The target is arsenate reductase from Bacillota, an enzyme that reduces arsenate to arsenite, and the binder is a helical miniprotein of 64 residues.

Target sequence: MKPEVTFFTYPTCTSCKKAKQLLDEKPVEVHERRFFKEKPTPEEVRWLAARLPGGVRDLLSTRSRRYKELGLAERELTDDELVELLAAEPGLWRRPVVVRGDQVVVGYDPASLEELLRVGE

Starting binder: GDDEEDVKEVIKEFIQLLKKGDYKSAKDLLKEVADQDNPAARKAYRKMEKIYKKFMKKKKKKNN

Predicted starting complex, target first:
Amino acid sequence: MKPEVTFFTYPTCTSCKKAKQLLDEKPVEVHERRFFKEKPTPEEVRWLAARLPGGVRDLLSTRSRRYKELGLAERELTDDELVELLAAEPGLWRRPVVVRGDQVVVGYDPASLEELLRVGE
Amino acid sequence: GDDEEDVKEVIKEFIQLLKKGDYKSAKDLLKEVADQDNPAARKAYRKMEKIYKKFMKKKKKKNN
Repeated sequence: MKPEVTFFTYPTCTSCKKAKQLLDEKPVEVHERRFFKEKPTPEEVRWLAARLPGGVRDLLSTRSRRYKELGLAERELTDDELVELLAAEPGLWRRPVVVRGDQVVVGYDPASLEELLRVGE
Repeated sequence: GDDEEDVKEVIKEFIQLLKKGDYKSAKDLLKEVADQDNPAARKAYRKMEKIYKKFMKKKKKKNN
């Protein structure tokens, strides 16, 4: 059976389209997860965070319009508060997010994506 | 092409959020599409903005 990949995305996202092109070149089964249609739960955010070197903060887009609107640069937020915020606010996420097994890649990083998508033996 | 399908898909998602009454998610999606710098996103944004204005005008009229 083909390995399964979860691909957190939304339509018209440029970096997501680039990542999709790489996914389509590999013999993997892609399960798309739409950020705004099926929001990640706090439990899912924690699961992702646990697999990232910078934790939950690796999921946070500090350049997004929503980040600026919420004034997050002026707030000292705990990781737990960020988990709840990311679950409630899809606009705060770096995107895409690609998951295979315990491996998580955030953003369009072709080297990391190629490594994640490498079919094991 | 693929751009036209992307436009259709995001508009469909937007309308579904509006019909669910999830206006926060609908507005968040609209703002996210507005931040994208590509032709499909610009086309989608224009259509979504018109839909949003019409929907909110209708809703306000019914509630008032």

The target's site includes the stretches from Tyr10 to Lys17, Arg34 to Lys39, Ser64 to Glu69 and Leu85 to Arg95. Every structure and binding verdict here is computed, not measured. Each variant edits the template, the best binder so far, and is compared with it.

Problem: Is binding lost with lysine 24 to arginine and serine 25 to threonine?

Solution: No, a large gain is predicted. The starting binder has no reliable placement. Now, on its second helix, Arg24 forms a salt bridge with target Glu89 despite lying near positive Arg66, and Thr25 hydrogen-bonds to target Lys39. Either could help anchor the helix. This becomes the template.

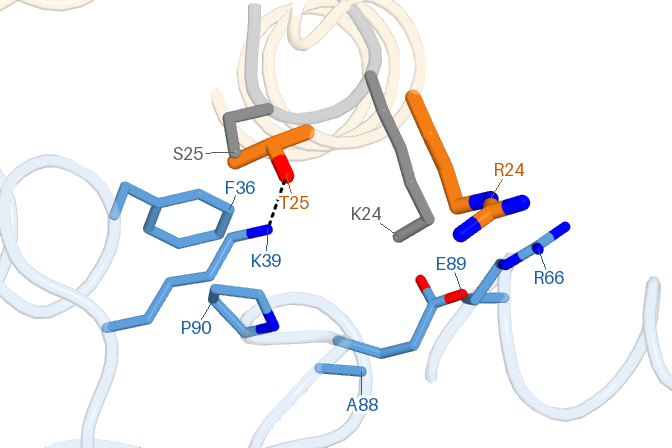
Lysine 24 to arginine and serine 25 to threonine beside target Lys39, Arg66 and Glu89, with old side chains gray, new ones orange and target residues blue. Here and below, any dashes link polar atoms that lie close in one sampled model; some don't hold up in repeat predictions, and the text doesn't count them.

Problem: Do aspartate 28 to serine and glutamine 36 to aspartate disrupt association?

Solution: No, they are predicted to promote it. Binder Asp28 sat near target Glu69 and Glu89, so neutral serine plausibly relieves repulsion. In the binder's loop, Gln36 hydrogen-bonded to target Tyr10 and Thr14, whereas Asp36 bonds to Tyr10 and Thr12. Both edits carry forward, their shares unknown.

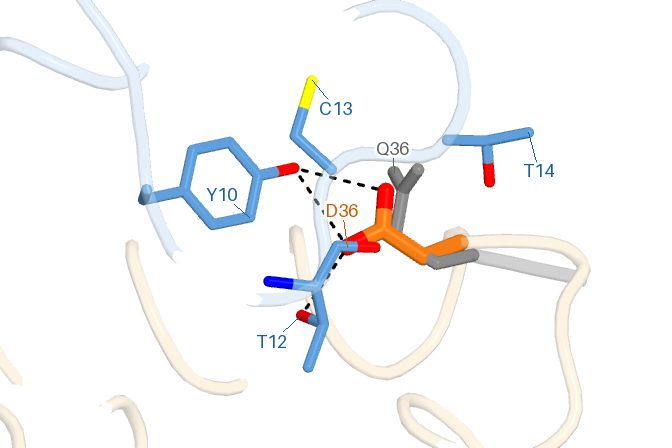
Glutamine 36 to aspartate with target Tyr10, Thr12, Cys13 and Thr14.

Problem: Determine whether binding rises after aspartate 3 to glutamate and arginine 24 to lysine.

Solution: No, predicted binding falls sharply. Both edits keep their charge, yet binder Glu3 loses the salt bridge to target Lys17, and Lys24 the one to target Glu89. Side-chain shape apparently matters too. The template stays.

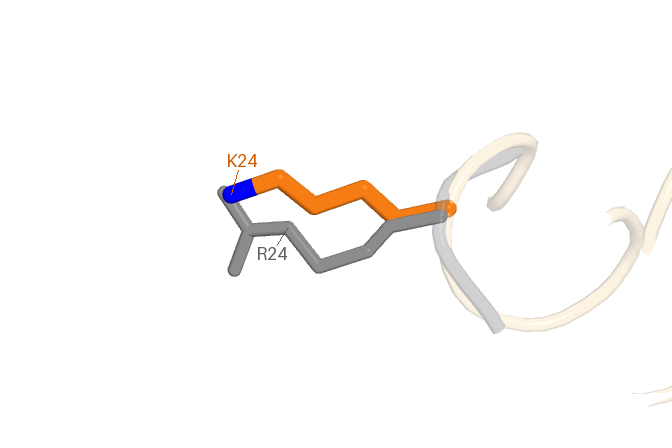
Arginine 24 to lysine, the old binder laid onto the new pose, with no target residue near enough to draw.

Problem: Would the glutamine 16 to tyrosine variant bind more weakly or more strongly?

Solution: Probably neither; the predictions are roughly equal. On the binder's first helix, Gln16 grazed target Lys37, and the ring of Tyr16 rests against it to no evident benefit. The edit is dropped.

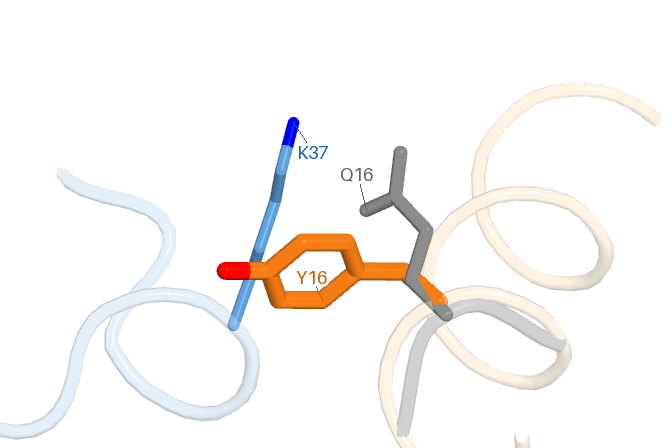
Glutamine 16 to tyrosine with target Lys37.

Problem: Do glutamate 9 to glutamine and alanine 40 to valine improve binding?

Solution: No, a large regression is predicted. Binder Glu9 touched target Pro11 and paired with Arg34, while uncharged Gln9 holds neither. On the binder's third helix, bulkier Val40 presses on target Thr12, which alanine only brushed. The binder shifts, perhaps from lost charge or added bulk. Neither edit is kept.

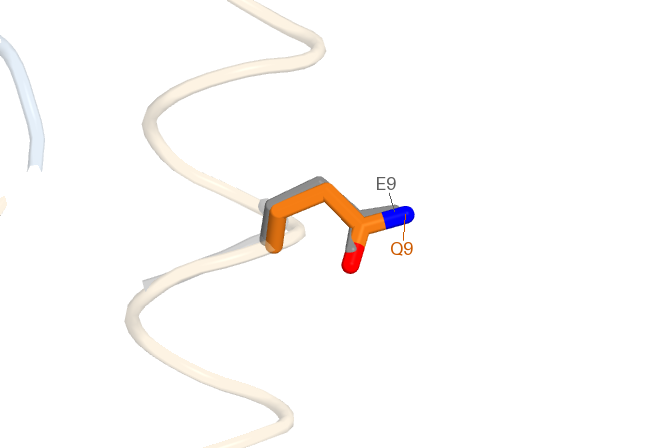
Glutamate 9 to glutamine, the old binder laid onto the new pose, with no target residue near enough to draw.

Problem: Estimate whether glutamate 32 to isoleucine and alanine 41 to arginine improve, impair or maintain binding.

Solution: They are predicted to impair it greatly. Binder Ile32 trades a salt bridge with target Arg95 for packing against Tyr10, Phe36, Gly91 and Arg95. Binder Arg41 keeps alanine's contact with target Thr12 and adds hydrogen bonds there and to Thr14. Elsewhere, binder Glu13 stops packing against target Arg34 and Lys37, so the new bulk may unsettle the fit. The template stays.

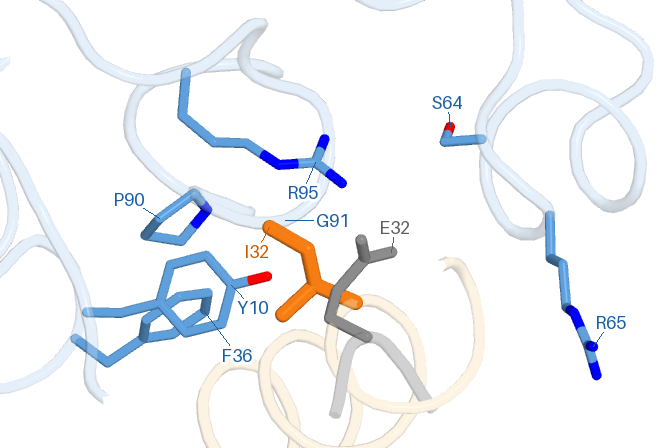
Glutamate 32 to isoleucine with target Tyr10, Phe36, Gly91 and Arg95.

Problem: Is binding lost with lysine 20 to glutamine?

Solution: Yes, predicted binding declines. Binder Lys20, on the first helix, only skimmed target Lys37, and Gln20 makes no lasting contact. These contacts hardly explain the decline. Lysine stays.

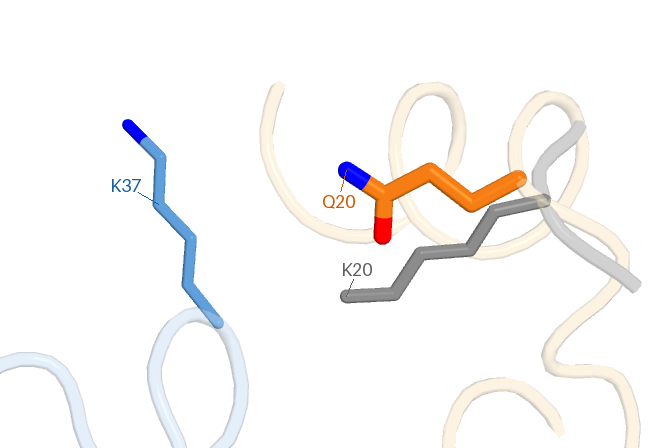
Lysine 20 to glutamine with target Lys37.

Problem: Do leucine 17 to phenylalanine and arginine 24 to lysine disrupt association?

Solution: Yes, severely, in the prediction. Binder Leu17 grazed target Phe36, while Phe17 lies against both Phe36 and Lys37. Binder Lys24 retains the bridge to target Glu89, but binder Asp22 loses its bridge to target Lys39. The larger ring may crowd this edge, though lysine could share the blame. Both edits are dropped.

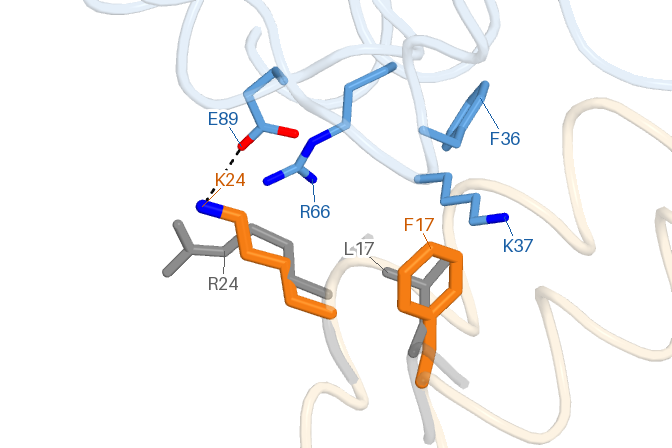
Leucine 17 to phenylalanine and arginine 24 to lysine with target Phe36, Lys37, Arg66 and Glu89.

Problem: Determine whether binding rises after arginine 24 to lysine and glutamate 32 to methionine.

Solution: No, a steep fall is predicted. Binder Lys24 touches target Glu89 without a salt bridge. Binder Met32, like isoleucine earlier, gives up the bridge to target Arg95 and lodges among Tyr10, Phe36 and Gly91. Either change could be responsible, and neither is kept.

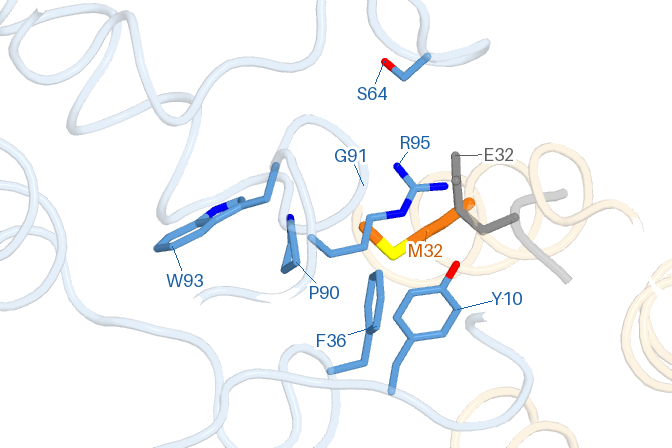
Glutamate 32 to methionine with target Tyr10, Phe36, Gly91 and Arg95.

Problem: Would the glutamate 32 to alanine variant bind more weakly or more strongly?

Solution: More strongly, the prediction says. The bridge to target Arg95 goes again, but binder Ala32 nestles against target Tyr10 and Phe36, its backbone hydrogen-bonding to Tyr10. Binder Ser28 also gains a hydrogen bond to target Glu89. A small side chain seems to let the helix seat closely. This becomes the template.

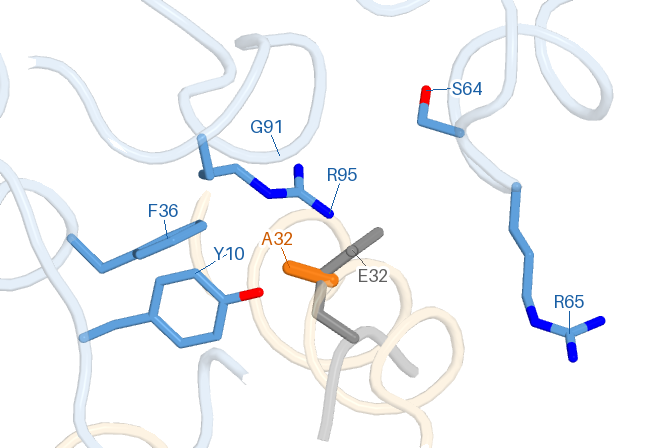
Glutamate 32 to alanine with target Tyr10, Phe36 and Arg95.

Problem: Do aspartate 6 to tyrosine and leucine 29 to arginine improve binding?

Solution: No, the predicted regression is large, and the binder can no longer be placed reliably. Binder Asp6 touched target Pro11 and paired with Lys17, while binder Leu29 lay against target Phe36. Removing a salt bridge or putting charge beside an aromatic ring could each be costly. The template stays.

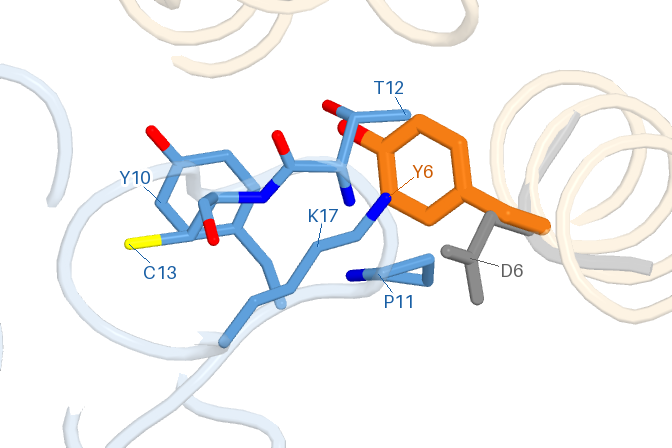
Aspartate 6 to tyrosine, the variant laid onto the earlier pose, with target Pro11 and Lys17.

Problem: Estimate whether lysine 27 to arginine and lysine 31 to leucine improve, impair or maintain binding.

Solution: They likely maintain predicted binding. Binder Arg27 preserves the salt bridge to target Glu69. Binder Leu31 cannot keep lysine's bridge to that residue but still leans on target Arg65 and Arg66, suggesting that packing suffices here. Neither edit is adopted.

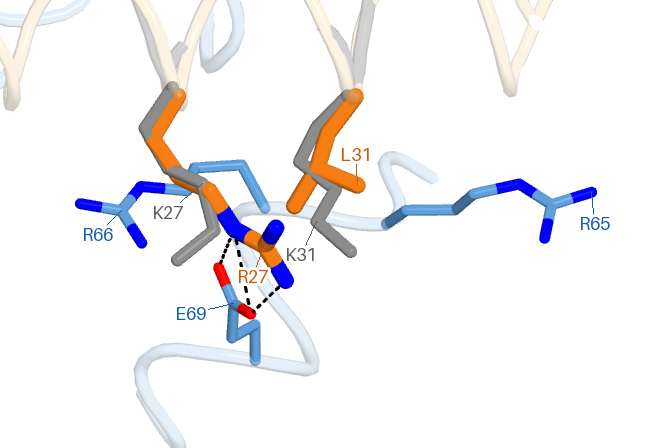
Lysine 27 to arginine and lysine 31 to leucine with target Arg65, Arg66 and Glu69.

Problem: Is binding lost with alanine 34 to glycine and alanine 40 to proline?

Solution: No, it is predicted to be preserved. Binder Gly34 loses alanine's packing against target Arg65 but keeps the backbone hydrogen bond, which needs no side chain. Binder Pro40, like alanine, only brushes target Thr12 and Lys17. The template stays.

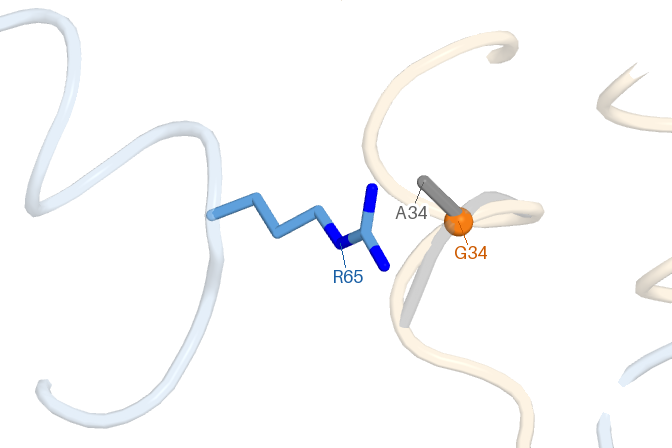
Alanine 34 to glycine with target Arg65.

Problem: Do arginine 24 to lysine and lysine 27 to alanine disrupt association?

Solution: Yes, predicted association weakens. Binder Lys24 lets go of target Glu89, as does binder Ser28, and Ala27 cannot bridge to target Glu69. The helix probably suffers from its looser hold on these acids. Both edits are dropped.

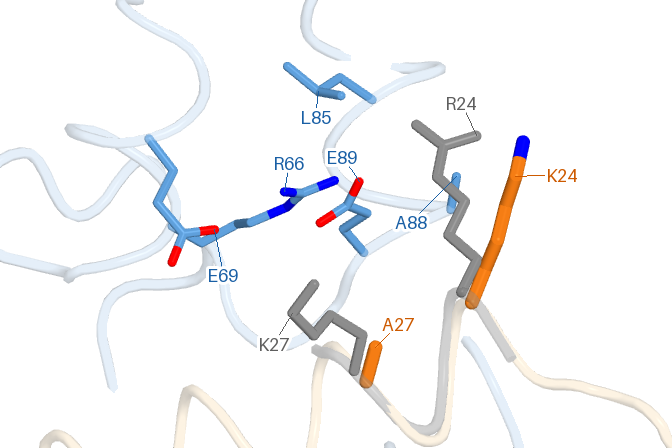
Arginine 24 to lysine and lysine 27 to alanine with target Arg66, Glu69 and Glu89.

Problem: Determine whether binding rises after serine 28 to methionine and leucine 29 to methionine.

Solution: No, it is predicted to fall a long way. Binder Ser28 hydrogen-bonded to target Glu89 and the Gly91 backbone, whereas Met28 merely presses on Glu89 and Pro90. Binder Met29 keeps leucine's contact with target Phe36, so position 28 is the likelier cause. The template stays.

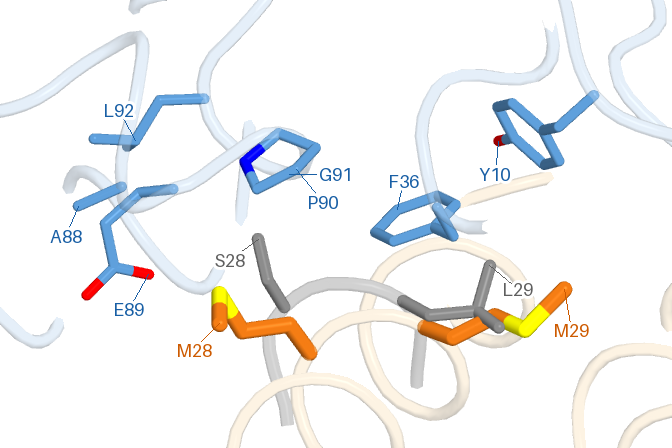
Serine 28 and leucine 29, each to methionine, with target Phe36, Glu89, Pro90 and Gly91.

Problem: Would the variant with leucine 29 to methionine and lysine 59 to tyrosine bind more weakly or more strongly?

Solution: Probably neither; predicted binding is about equal. Binder Met29 again covers target Phe36, and position 59, on the third helix, has no lasting target contact with either residue. This strengthens the case against Met28. Neither edit is kept.

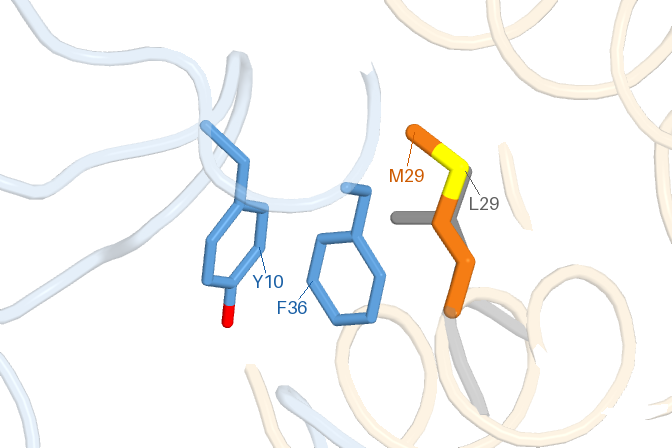
Leucine 29 to methionine with target Tyr10 and Phe36.

Problem: Do lysine 27 to arginine and leucine 29 to methionine improve binding?

Solution: No, predicted binding is neither better nor worse. Binder Arg27 still pairs with target Glu69 and Met29 still meets target Phe36, each seemingly doing its predecessor's job. The template stays.

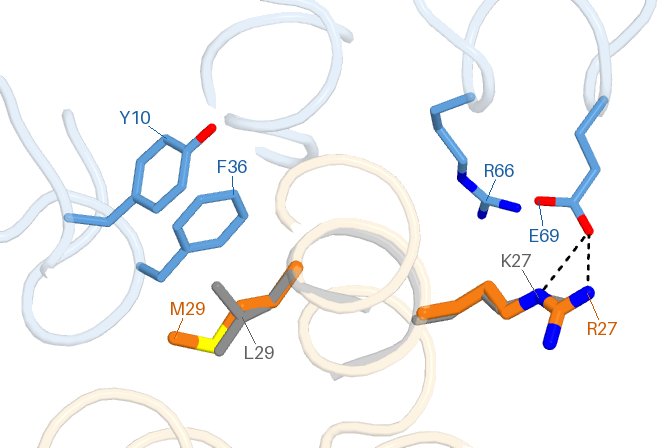
Lysine 27 to arginine and leucine 29 to methionine with target Phe36, Arg66 and Glu69.

The best design carries Arg24, Thr25, Ser28, Ala32 and Asp36, and is predicted to bind far better than the start.

Final binder: GDDEEDVKEVIKEFIQLLKKGDYRTAKSLLKAVADDDNPAARKAYRKMEKIYKKFMKKKKKKNN

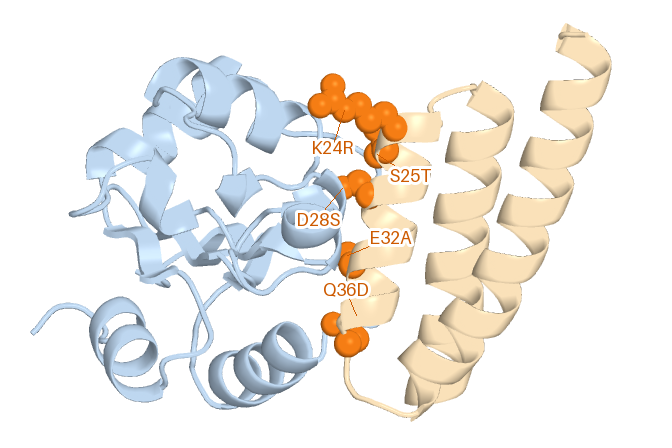
The final complex, target pale blue and binder pale orange, with side chains changed from the start as orange spheres.

The predictions favor a closely seated second helix. It wants small, polar Ser28 at target Glu89 and Gly91, small Ala32 at target Tyr10 and Phe36, and leucine or methionine at binder position 29 against that same Phe36. Around these, binder Arg24 pairs with target Glu89, a positive residue at binder position 27 with target Glu69, and binder Thr25 hydrogen-bonds to target Lys39.

Binder acids meet the target's positive charges: Asp3 and Asp6 at Lys17, Glu13 at Arg34, Asp22 at Lys39, and Asp35 at Arg65 and Arg95, though the last three acids are never edited. In the binder's loop, Asp36 and Asn38 hydrogen-bond along the target's stretch from Tyr10 to Thr14.

The predictions argue against glutamine at binder position 20 and, less certainly because these edits come in pairs, against lysine at 24, bulk or negative charge at 28, large hydrophobic residues at 32, and removing the first helix's acids.